A nanobody against a bacterial four helix bundle protein

The site on this bacterial four helix bundle protein mixes hydrophobic side chains with acidic and basic ones, on a surface made mostly of helices. A binder has to cover the nonpolar parts while leaving each nearby charge access to water or a polar partner.

The target sequence is: MNYKELDAWKESMELVQLVYEITQKFPSEEKFGLVSQLRRASVSVPSNIAEGCSRSSNKEYKRFVEIALGSILELETQLIIAAKLKLIHSEHPVFKKIENTIKIMHGLIRFLKKNS

The binder is a nanobody (VHH), and its starting sequence is: EVQLVESGGGVVQPGRSLRLSCAASGFTFMDYYMHWVRQAPGKGLEWIGNIGTLGNTYYNPSLKSLVTISRDDSTNTLYLQMNSLRAEDTAIYYCARGPLPGLQVLGPFGFDSWGKGTLVTVSS

Folding the sequences together gives this model.
């Protein structure tokens, strides 16, 4: 199975691009703080989805998708912090993208759990 | 236990529109790409298009202007709207479930669940 065909991976890759665009506009004093943290969390999501595809069992794959879920929740929290600090607007489209990506990841987790 | 049941086929005149339905049961409908495929008499399978879990659609380029796929996750129903029907649109129309949640497949192969189809005849 090619992980590049999964919506979970595709949506998370778009999310990475969006996070980099968002953080490009942050003040320079955040470069080694919130910018670094946001970008690291965002990259972790598709990375773990892709790594899970290399595993031999659906149980192991599910574990990596759950790690990716943890990373996207970390990212969401950090973006909420950024919104509270007025670094982005609280209605920014990134929040809907996160919601949609989480929905897709849960569908994949349900499948992997049922087929373990 | 996965069941896909197409309906809405019949005889229609050229130039008219028709909406087909596919009732789904036995699985979490909202998690899957859903597809429409057709087979004209004496021909192979022709993939019409799909609709993903976020409502995103992708169509066979040769049919893109003639068809619209939609879904209603609250009723587990897939739809195919066909406009300006032509005699060459006469076919058995099938709905199919994608093989894995959130996996896009382009083309008529690799599906593990299909309906029995509904016949559309475009005739004057």
């Amino acid at each position: 199975m090619n992980y590049k065909e999964l919506d979970a991976w595709k949506e998370s890759m778009e999310l990475v691009q969006l996070v980099y665009e968002i953080t490009q506009k942050f003040p320079s004093e955040e470069k080694f703080g919130l910018v670094s943290q946001l970008r690291r969390a965002s990259v972790s999501v598709p990375s773990n989805i892709a790594e899970g595809c290399s595993r031999s069992s659906n149980k192991e794959y599910k574990r990596f998708v759950e790690i990716a879920l943890g990373s996207i929740l970390e990212l969401e929290t950090q973006l909420i912090i950024a919104a509270k600090l007025k670094l982005i607007h609280s209605e920014h489209p990134v929040f809907k993208k996160i919601e949609n990506t989480i929905k897709i990841m849960h569908g994949l987790i349900r499948f992997l759990k049922k087929n373990s | 236990e996965v069941q896909l049941v197409e309906s809405g086929g019949g005889v229609v005149q050229p130039g008219r529109s028709l909406r087909l339905s596919c009732a789904a049961s036995g699985f979490t409908f909202m998690d899957y790409y859903m597809h429409w495929v057709r087979q004209a008499p004496g021909k192979g399978l022709e993939w019409i298009g799909n609709i993903g879990t976020l409502g995103n659609t992708y169509y066979n380029p040769s049919l893109k202007s003639l068809v619209t796929i939609s879904r209603d996750d609250s009723t587990n129903t897939l739809y195919l709207q066909m406009n300006s029907l032509r005699a060459e649109d006469t076919a058995i129309y099938y709905c199919a479930r994608g093989p894995l949640p959130g996996l896009q497949v382009l083309g008529p192969f690799g599906f593990d669940s299909w309906g029995k189809g509904t016949l559309v005849t475009v005739s004057s």

Residues are numbered sequentially along each chain, without an antibody numbering scheme. All structures and outcomes here are computed predictions that have not been tested in the laboratory. Each step makes one edit to the incumbent, the best design so far, which at first is the starting sequence.

Step 1 is P101V in CDR3, and the modelled interaction gets much weaker. The binder's Pro101 rests against Gly107 and Phe111 of the target, where glycine's lack of a side chain allows a close approach to the helix. The valine variant has no reliable pose. Valine is also small and nonpolar, so the loss may reflect the shape of the proline ring or its restraint on the loop backbone.

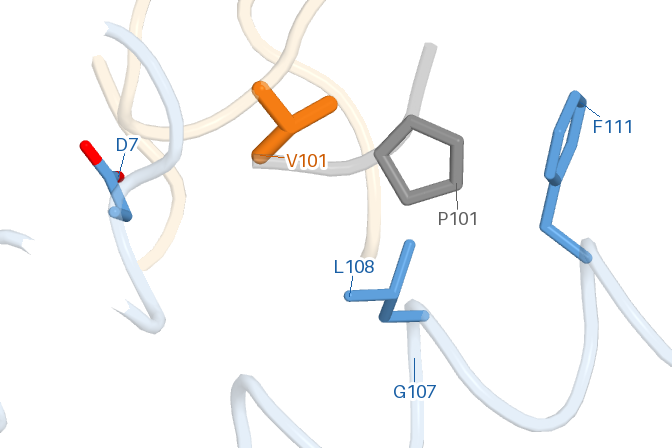
P101V laid onto the incumbent's pose, with the old side chain gray, the new one orange, and target residues Asp7, Gly107, Leu108 and Phe111 blue. Dashes in these pictures mark polar contacts in a single prediction; the discussion ignores those that don't recur across predictions.

Step 2, Y33R in CDR1, scores far below the incumbent. The binder's Tyr33 lies against target Asp7 and forms a hydrogen bond with it. Arginine could in principle pair with that carboxylate, but the variant cannot be placed with confidence. A complementary charge on a flexible chain seems a poor substitute for a rigid ring that holds its hydroxyl in position.

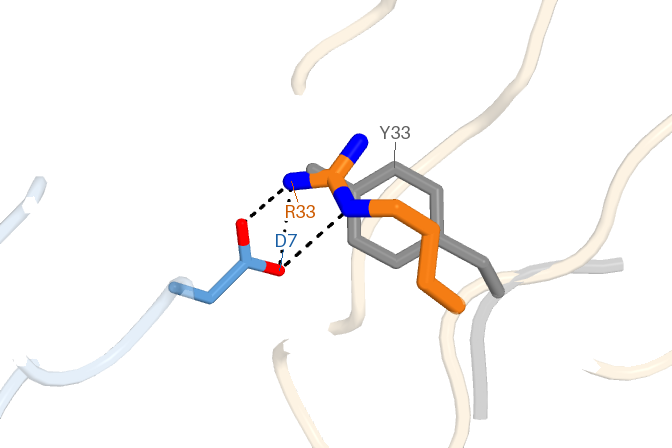
Y33R beside target Asp7.

Step 3 makes G102Y in CDR3, which is predicted to bind more weakly. The binder's Gly102 forms a main-chain hydrogen bond with the backbone of target Asp7, and with tyrosine the binding arrangement becomes uncertain. Such a bond requires the two chains to come close, perhaps through a loop conformation that glycine adopts most easily.

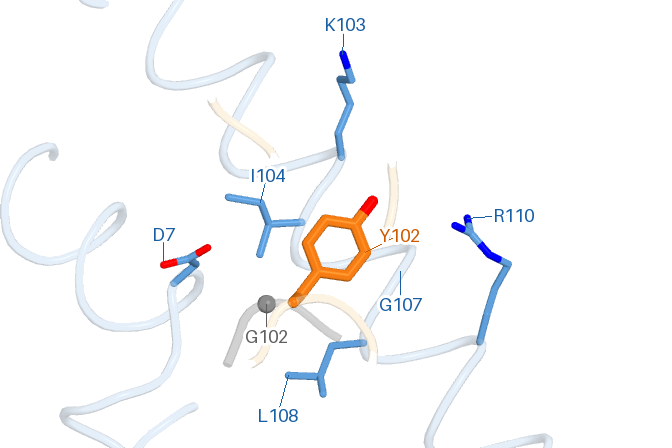
G102Y with target Asp7, Lys103, Ile104, Gly107, Leu108 and Arg110.

In step 4, Y33S is strongly disfavored by the calculation. Serine keeps a hydroxyl, but on a side chain probably too short to reproduce tyrosine's hydrogen bond and packing with target Asp7. No dependable pose emerges. Together with the arginine result, this suggests that a hydrogen bond donor alone is insufficient, and that the ring's reach and surface matter too.

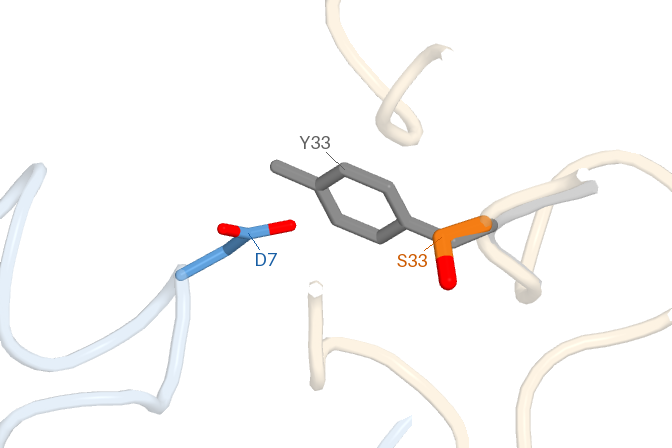
Y33S shown with target Asp7.

Step 5, P101I, is predicted to impair binding severely. Isoleucine offers more hydrocarbon than proline for the patch at target Gly107 and Phe111, yet the variant finds no well-defined position. Like valine, it branches next to the backbone and lacks proline's ring, so added hydrophobicity apparently cannot compensate for altered geometry.

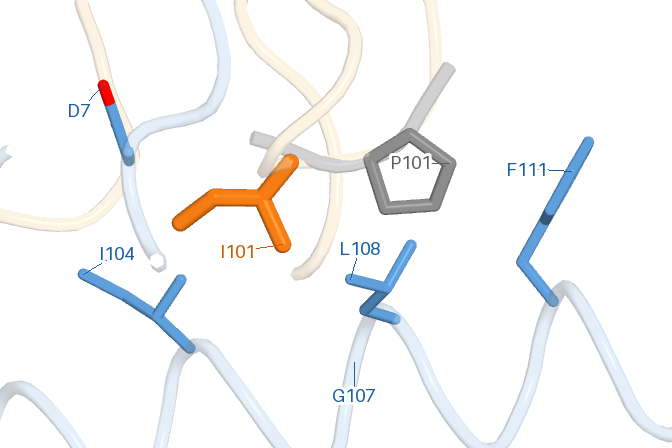
P101I laid onto the incumbent's pose, near target Asp7, Ile104, Gly107, Leu108 and Phe111.

With P101Y in step 6, the design scores far below the incumbent. An aromatic ring might be expected to stack against target Phe111, but the calculation yields no trustworthy complex in which to look for that contact. The space that proline occupies over target Gly107 may be too tight for tyrosine, and the backbone restraint is again lost.

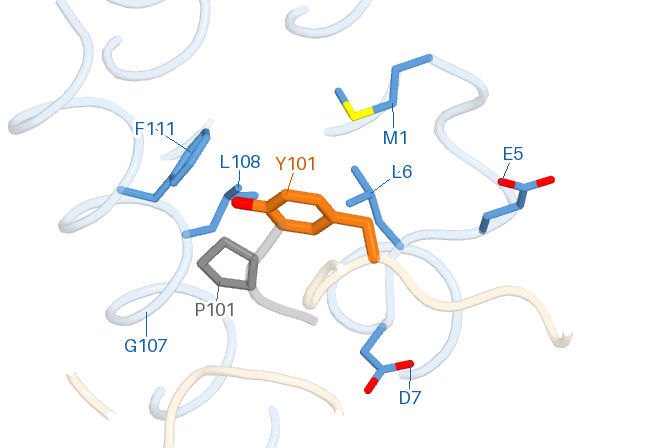
P101Y overlaid on the incumbent's pose, with target residues including Met1, Leu6, Gly107 and Phe111.

Step 7 is L100G in CDR3, and the modelled interaction weakens sharply. The binder's Leu100 makes nonpolar contact with target Met1 and Phe111. Glycine has no side chain to cover them, and the variant's placement is unresolved. Lost hydrophobic burial is a likely cause, although a more flexible loop could contribute.

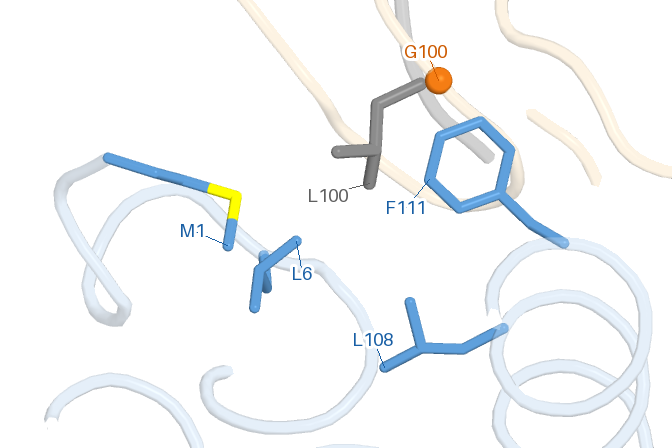
L100G laid onto the incumbent's pose, with target Met1, Leu6, Leu108 and Phe111.

In step 8, the calculation heavily disfavors P101F. Proline's fit against target Gly107 and Phe111 gives way to an uncertain pose. Because phenylalanine is tyrosine without the hydroxyl, burial of that polar group is unlikely to explain step 6. The simpler inference is that the replacements so far all lack proline's compact, constrained shape.

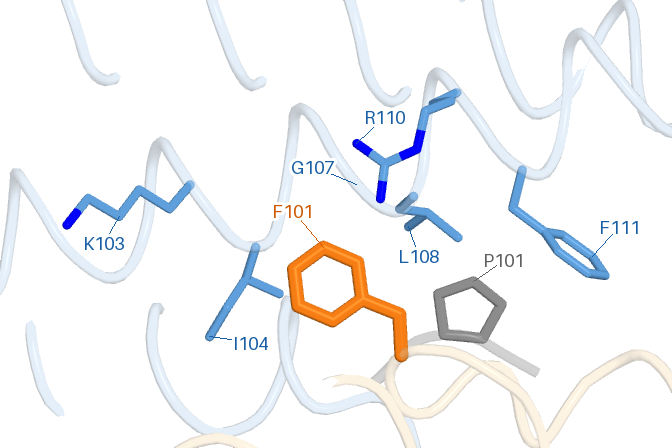
P101F among target Lys103, Ile104, Gly107, Leu108, Arg110 and Phe111.

Step 9, L54S in CDR2, is predicted to bind far more weakly. The binder's Leu54 nestles against target Glu11, Asn100 and Ile104, whereas the serine variant has no settled binding mode. Although glutamate and asparagine are polar, leucine probably uses their carbon atoms along with the isoleucine as a packing surface, which a small hydroxyl side chain would cover poorly.

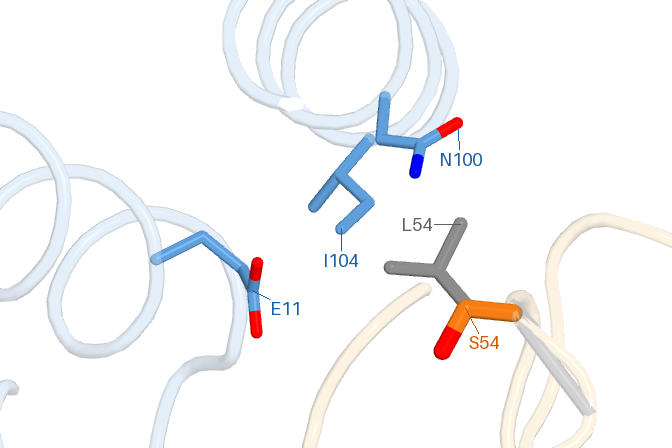
L54S overlaid on the incumbent's pose, beside target Glu11, Asn100 and Ile104.

Step 10 makes Y32G in CDR1, which scores far below the incumbent. The binder's Tyr32 only grazes target Phe111, yet the glycine variant cannot be positioned reliably. That slight contact does not explain so large a loss. The tyrosine may support the binder's own loops, including its neighbors Tyr33 and Asp31, the latter of which forms a salt bridge with target Arg110.

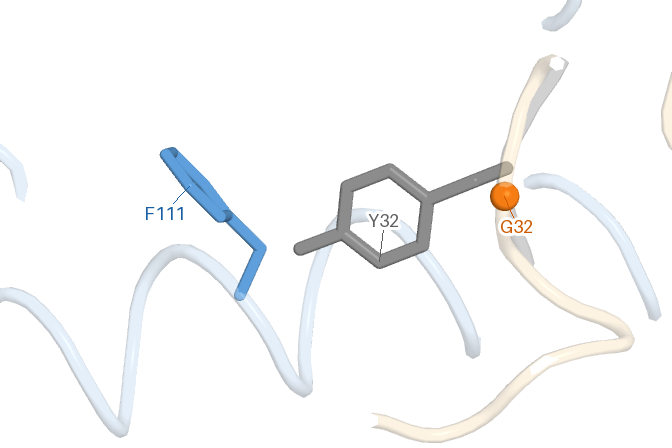
Y32G laid onto the incumbent's pose, with target Phe111.

With L54R in step 11, the modelled interaction becomes much weaker. Leucine's neighbors on the target include Glu11, a possible partner for arginine, but no credible pose supports such a pairing. A long, charged side chain presumably covers target Ile104 less well than leucine does, and the lysines on that target helix may add repulsion.

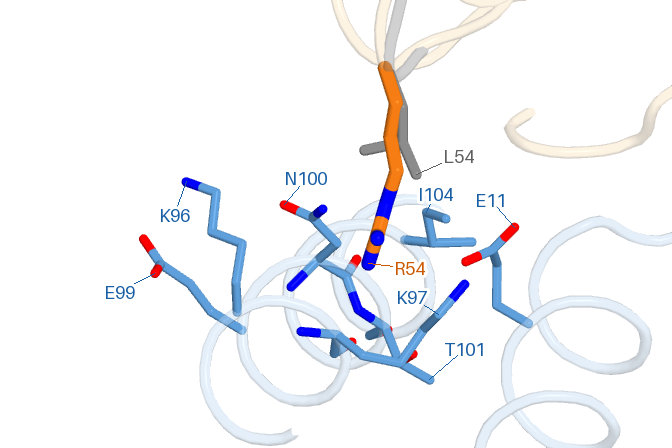
L54R overlaid on the incumbent's pose, with target residues including Glu11, Lys96, Lys97, Asn100 and Ile104.

Step 12, G102S, is predicted to impair binding greatly. The complex is too uncertain to show whether the backbone hydrogen bond to target Asp7 survives. Serine costs more than the much larger tyrosine did, so bulk alone is not the explanation. Both results fit a need for glycine's backbone freedom, though the contacts do not account for their order. The starting design is still the incumbent.

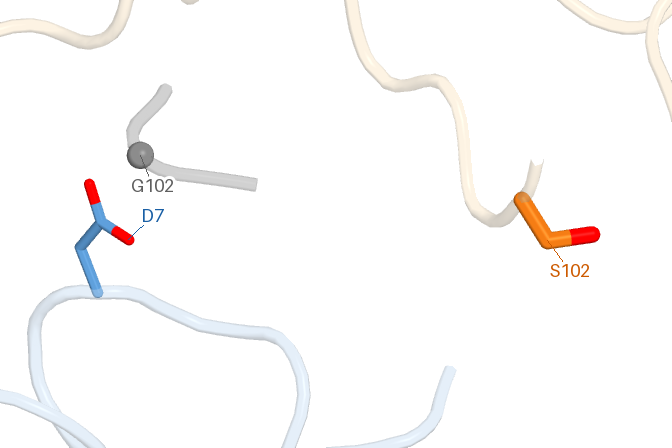
G102S laid onto the incumbent's pose, next to target Asp7.

Step 13 is F109E in CDR3, and the modelled interaction gets stronger. Neither the binder's Phe109 nor the glutamate that replaces it makes a persistent contact with the target, so the interface offers no direct explanation. Exchanging an aromatic group for a charged one might change how the loop sits, but that is conjecture. The edit is carried forward in the new incumbent.

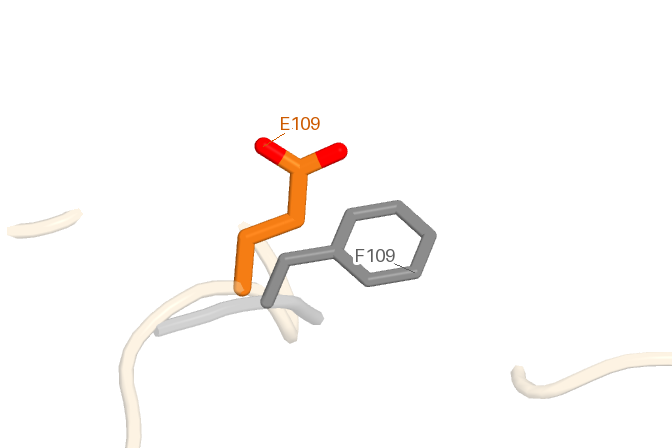
F109E, with no target residue close enough to be drawn.

In step 14, L54T scores far below the new incumbent. Threonine retains a methyl group, but it is shorter and more polar than the leucine that meets target Glu11, Asn100 and Ile104, and its variant has no clear pose. Serine, arginine and threonine together point to a need for nonpolar bulk with roughly leucine's reach. Leu54 stays.

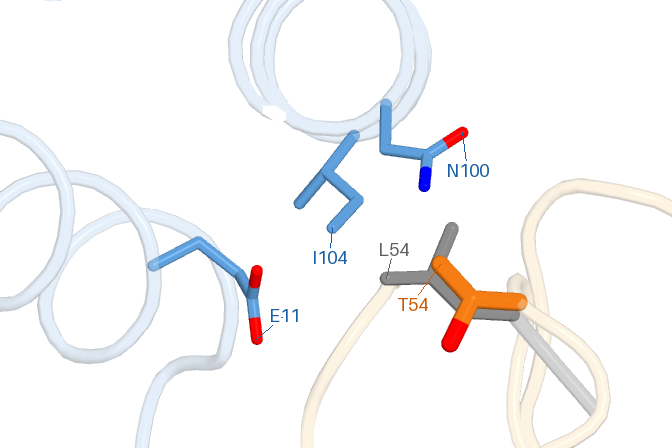
L54T with target Glu11, Asn100 and Ile104.

Step 15 repeats P101F, now alongside F109E, and is strongly disfavored by the calculation. In this incumbent the binder's Pro101 has a steady contact only with target Phe111, but phenylalanine again leaves the complex poorly defined. The preference for proline holds in both backgrounds, consistent with a role in shaping the loop as well as touching the target.

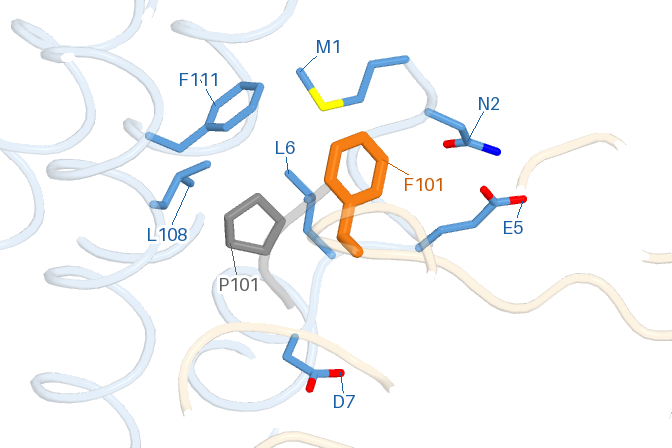
P101F laid onto the incumbent's pose, with target residues including Met1, Leu6, Asp7, Leu108 and Phe111.

Step 16, L100F, is predicted to bind more tightly. The binder's Phe100 keeps leucine's contacts with target Met1 and Phe111 and also reaches Leu6 and Leu108. The broader ring appears to fill a hydrophobic patch between the target's N-terminal segment and its C-terminal helix. This agrees with the large loss when glycine removed the side chain. L100F joins F109E in the incumbent.

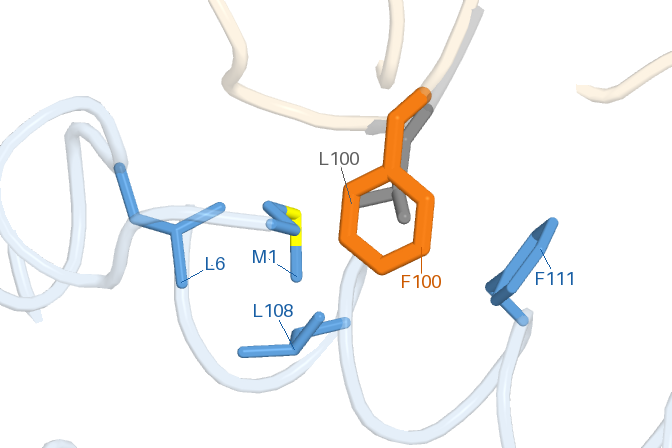
L100F among target Met1, Leu6, Leu108 and Phe111.

Step 17 makes T53F in CDR2, which scores above the incumbent. The binder's Thr53 has a backbone hydrogen bond with target Lys103, while Phe53 instead lies against target Asn100, Lys103 and Ile104. Elsewhere, the binder's Met30 gains contact with Lys103, and its Pro101 with target Gly107 and Leu108. Covering the isoleucine and the hydrocarbon stem of the lysine plausibly outweighs the lost bond and seats the loops more closely along the helix. The edit is kept.

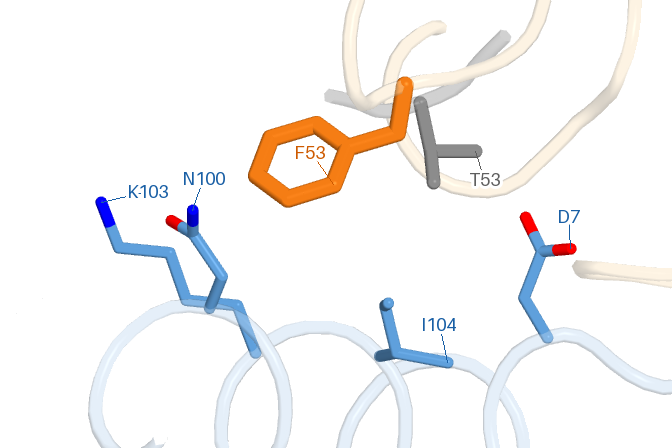
T53F with target Asp7, Asn100, Lys103 and Ile104.

The best design overall combines T53F, L100F and F109E. It scores far above the starting design, and its interface is predicted with moderate confidence.

Its sequence is: EVQLVESGGGVVQPGRSLRLSCAASGFTFMDYYMHWVRQAPGKGLEWIGNIGFLGNTYYNPSLKSLVTISRDDSTNTLYLQMNSLRAEDTAIYYCARGPFPGLQVLGPEGFDSWGKGTLVTVSS

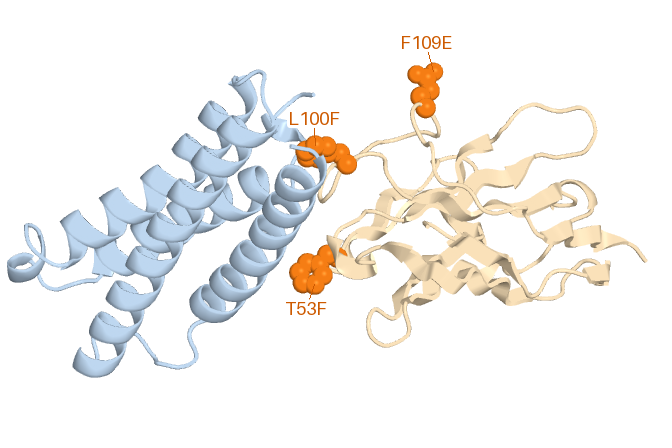
The whole final complex, with the target pale blue, the binder pale orange, and the side chains that differ from the start as orange spheres.

The predictions favor a binder that covers the target's nonpolar surface from both CDR3 and CDR2. In CDR3, a large hydrophobic side chain at position 100, with phenylalanine the best of those tried, spans target Met1, Leu6, Leu108 and Phe111, while the binder's Pro101 fits over target Gly107. In CDR2, aromatic Phe53 and aliphatic Leu54 share the surface around target Asn100 and Ile104.

The favored polar contacts center on target Asp7, which forms hydrogen bonds with the binder's Tyr33 and the backbone of its Gly102. The final model also pairs binder Asp31 with target Arg110, and the backbone of binder Gln104 with that of target Glu5, though no edit tests either. The calculation also prefers tyrosine to glycine at binder position 32 and glutamate to phenylalanine at 109, probably for indirect reasons.

The predictions argue against replacing the binder's Pro101 or Gly102, stripping the side chain from position 32 or 100, putting a small polar residue at 33 or 54, or placing arginine at either simply because a target carboxylate is near. They favor added aromatic bulk at 53 and 100, with the proline and glycine of CDR3 left intact.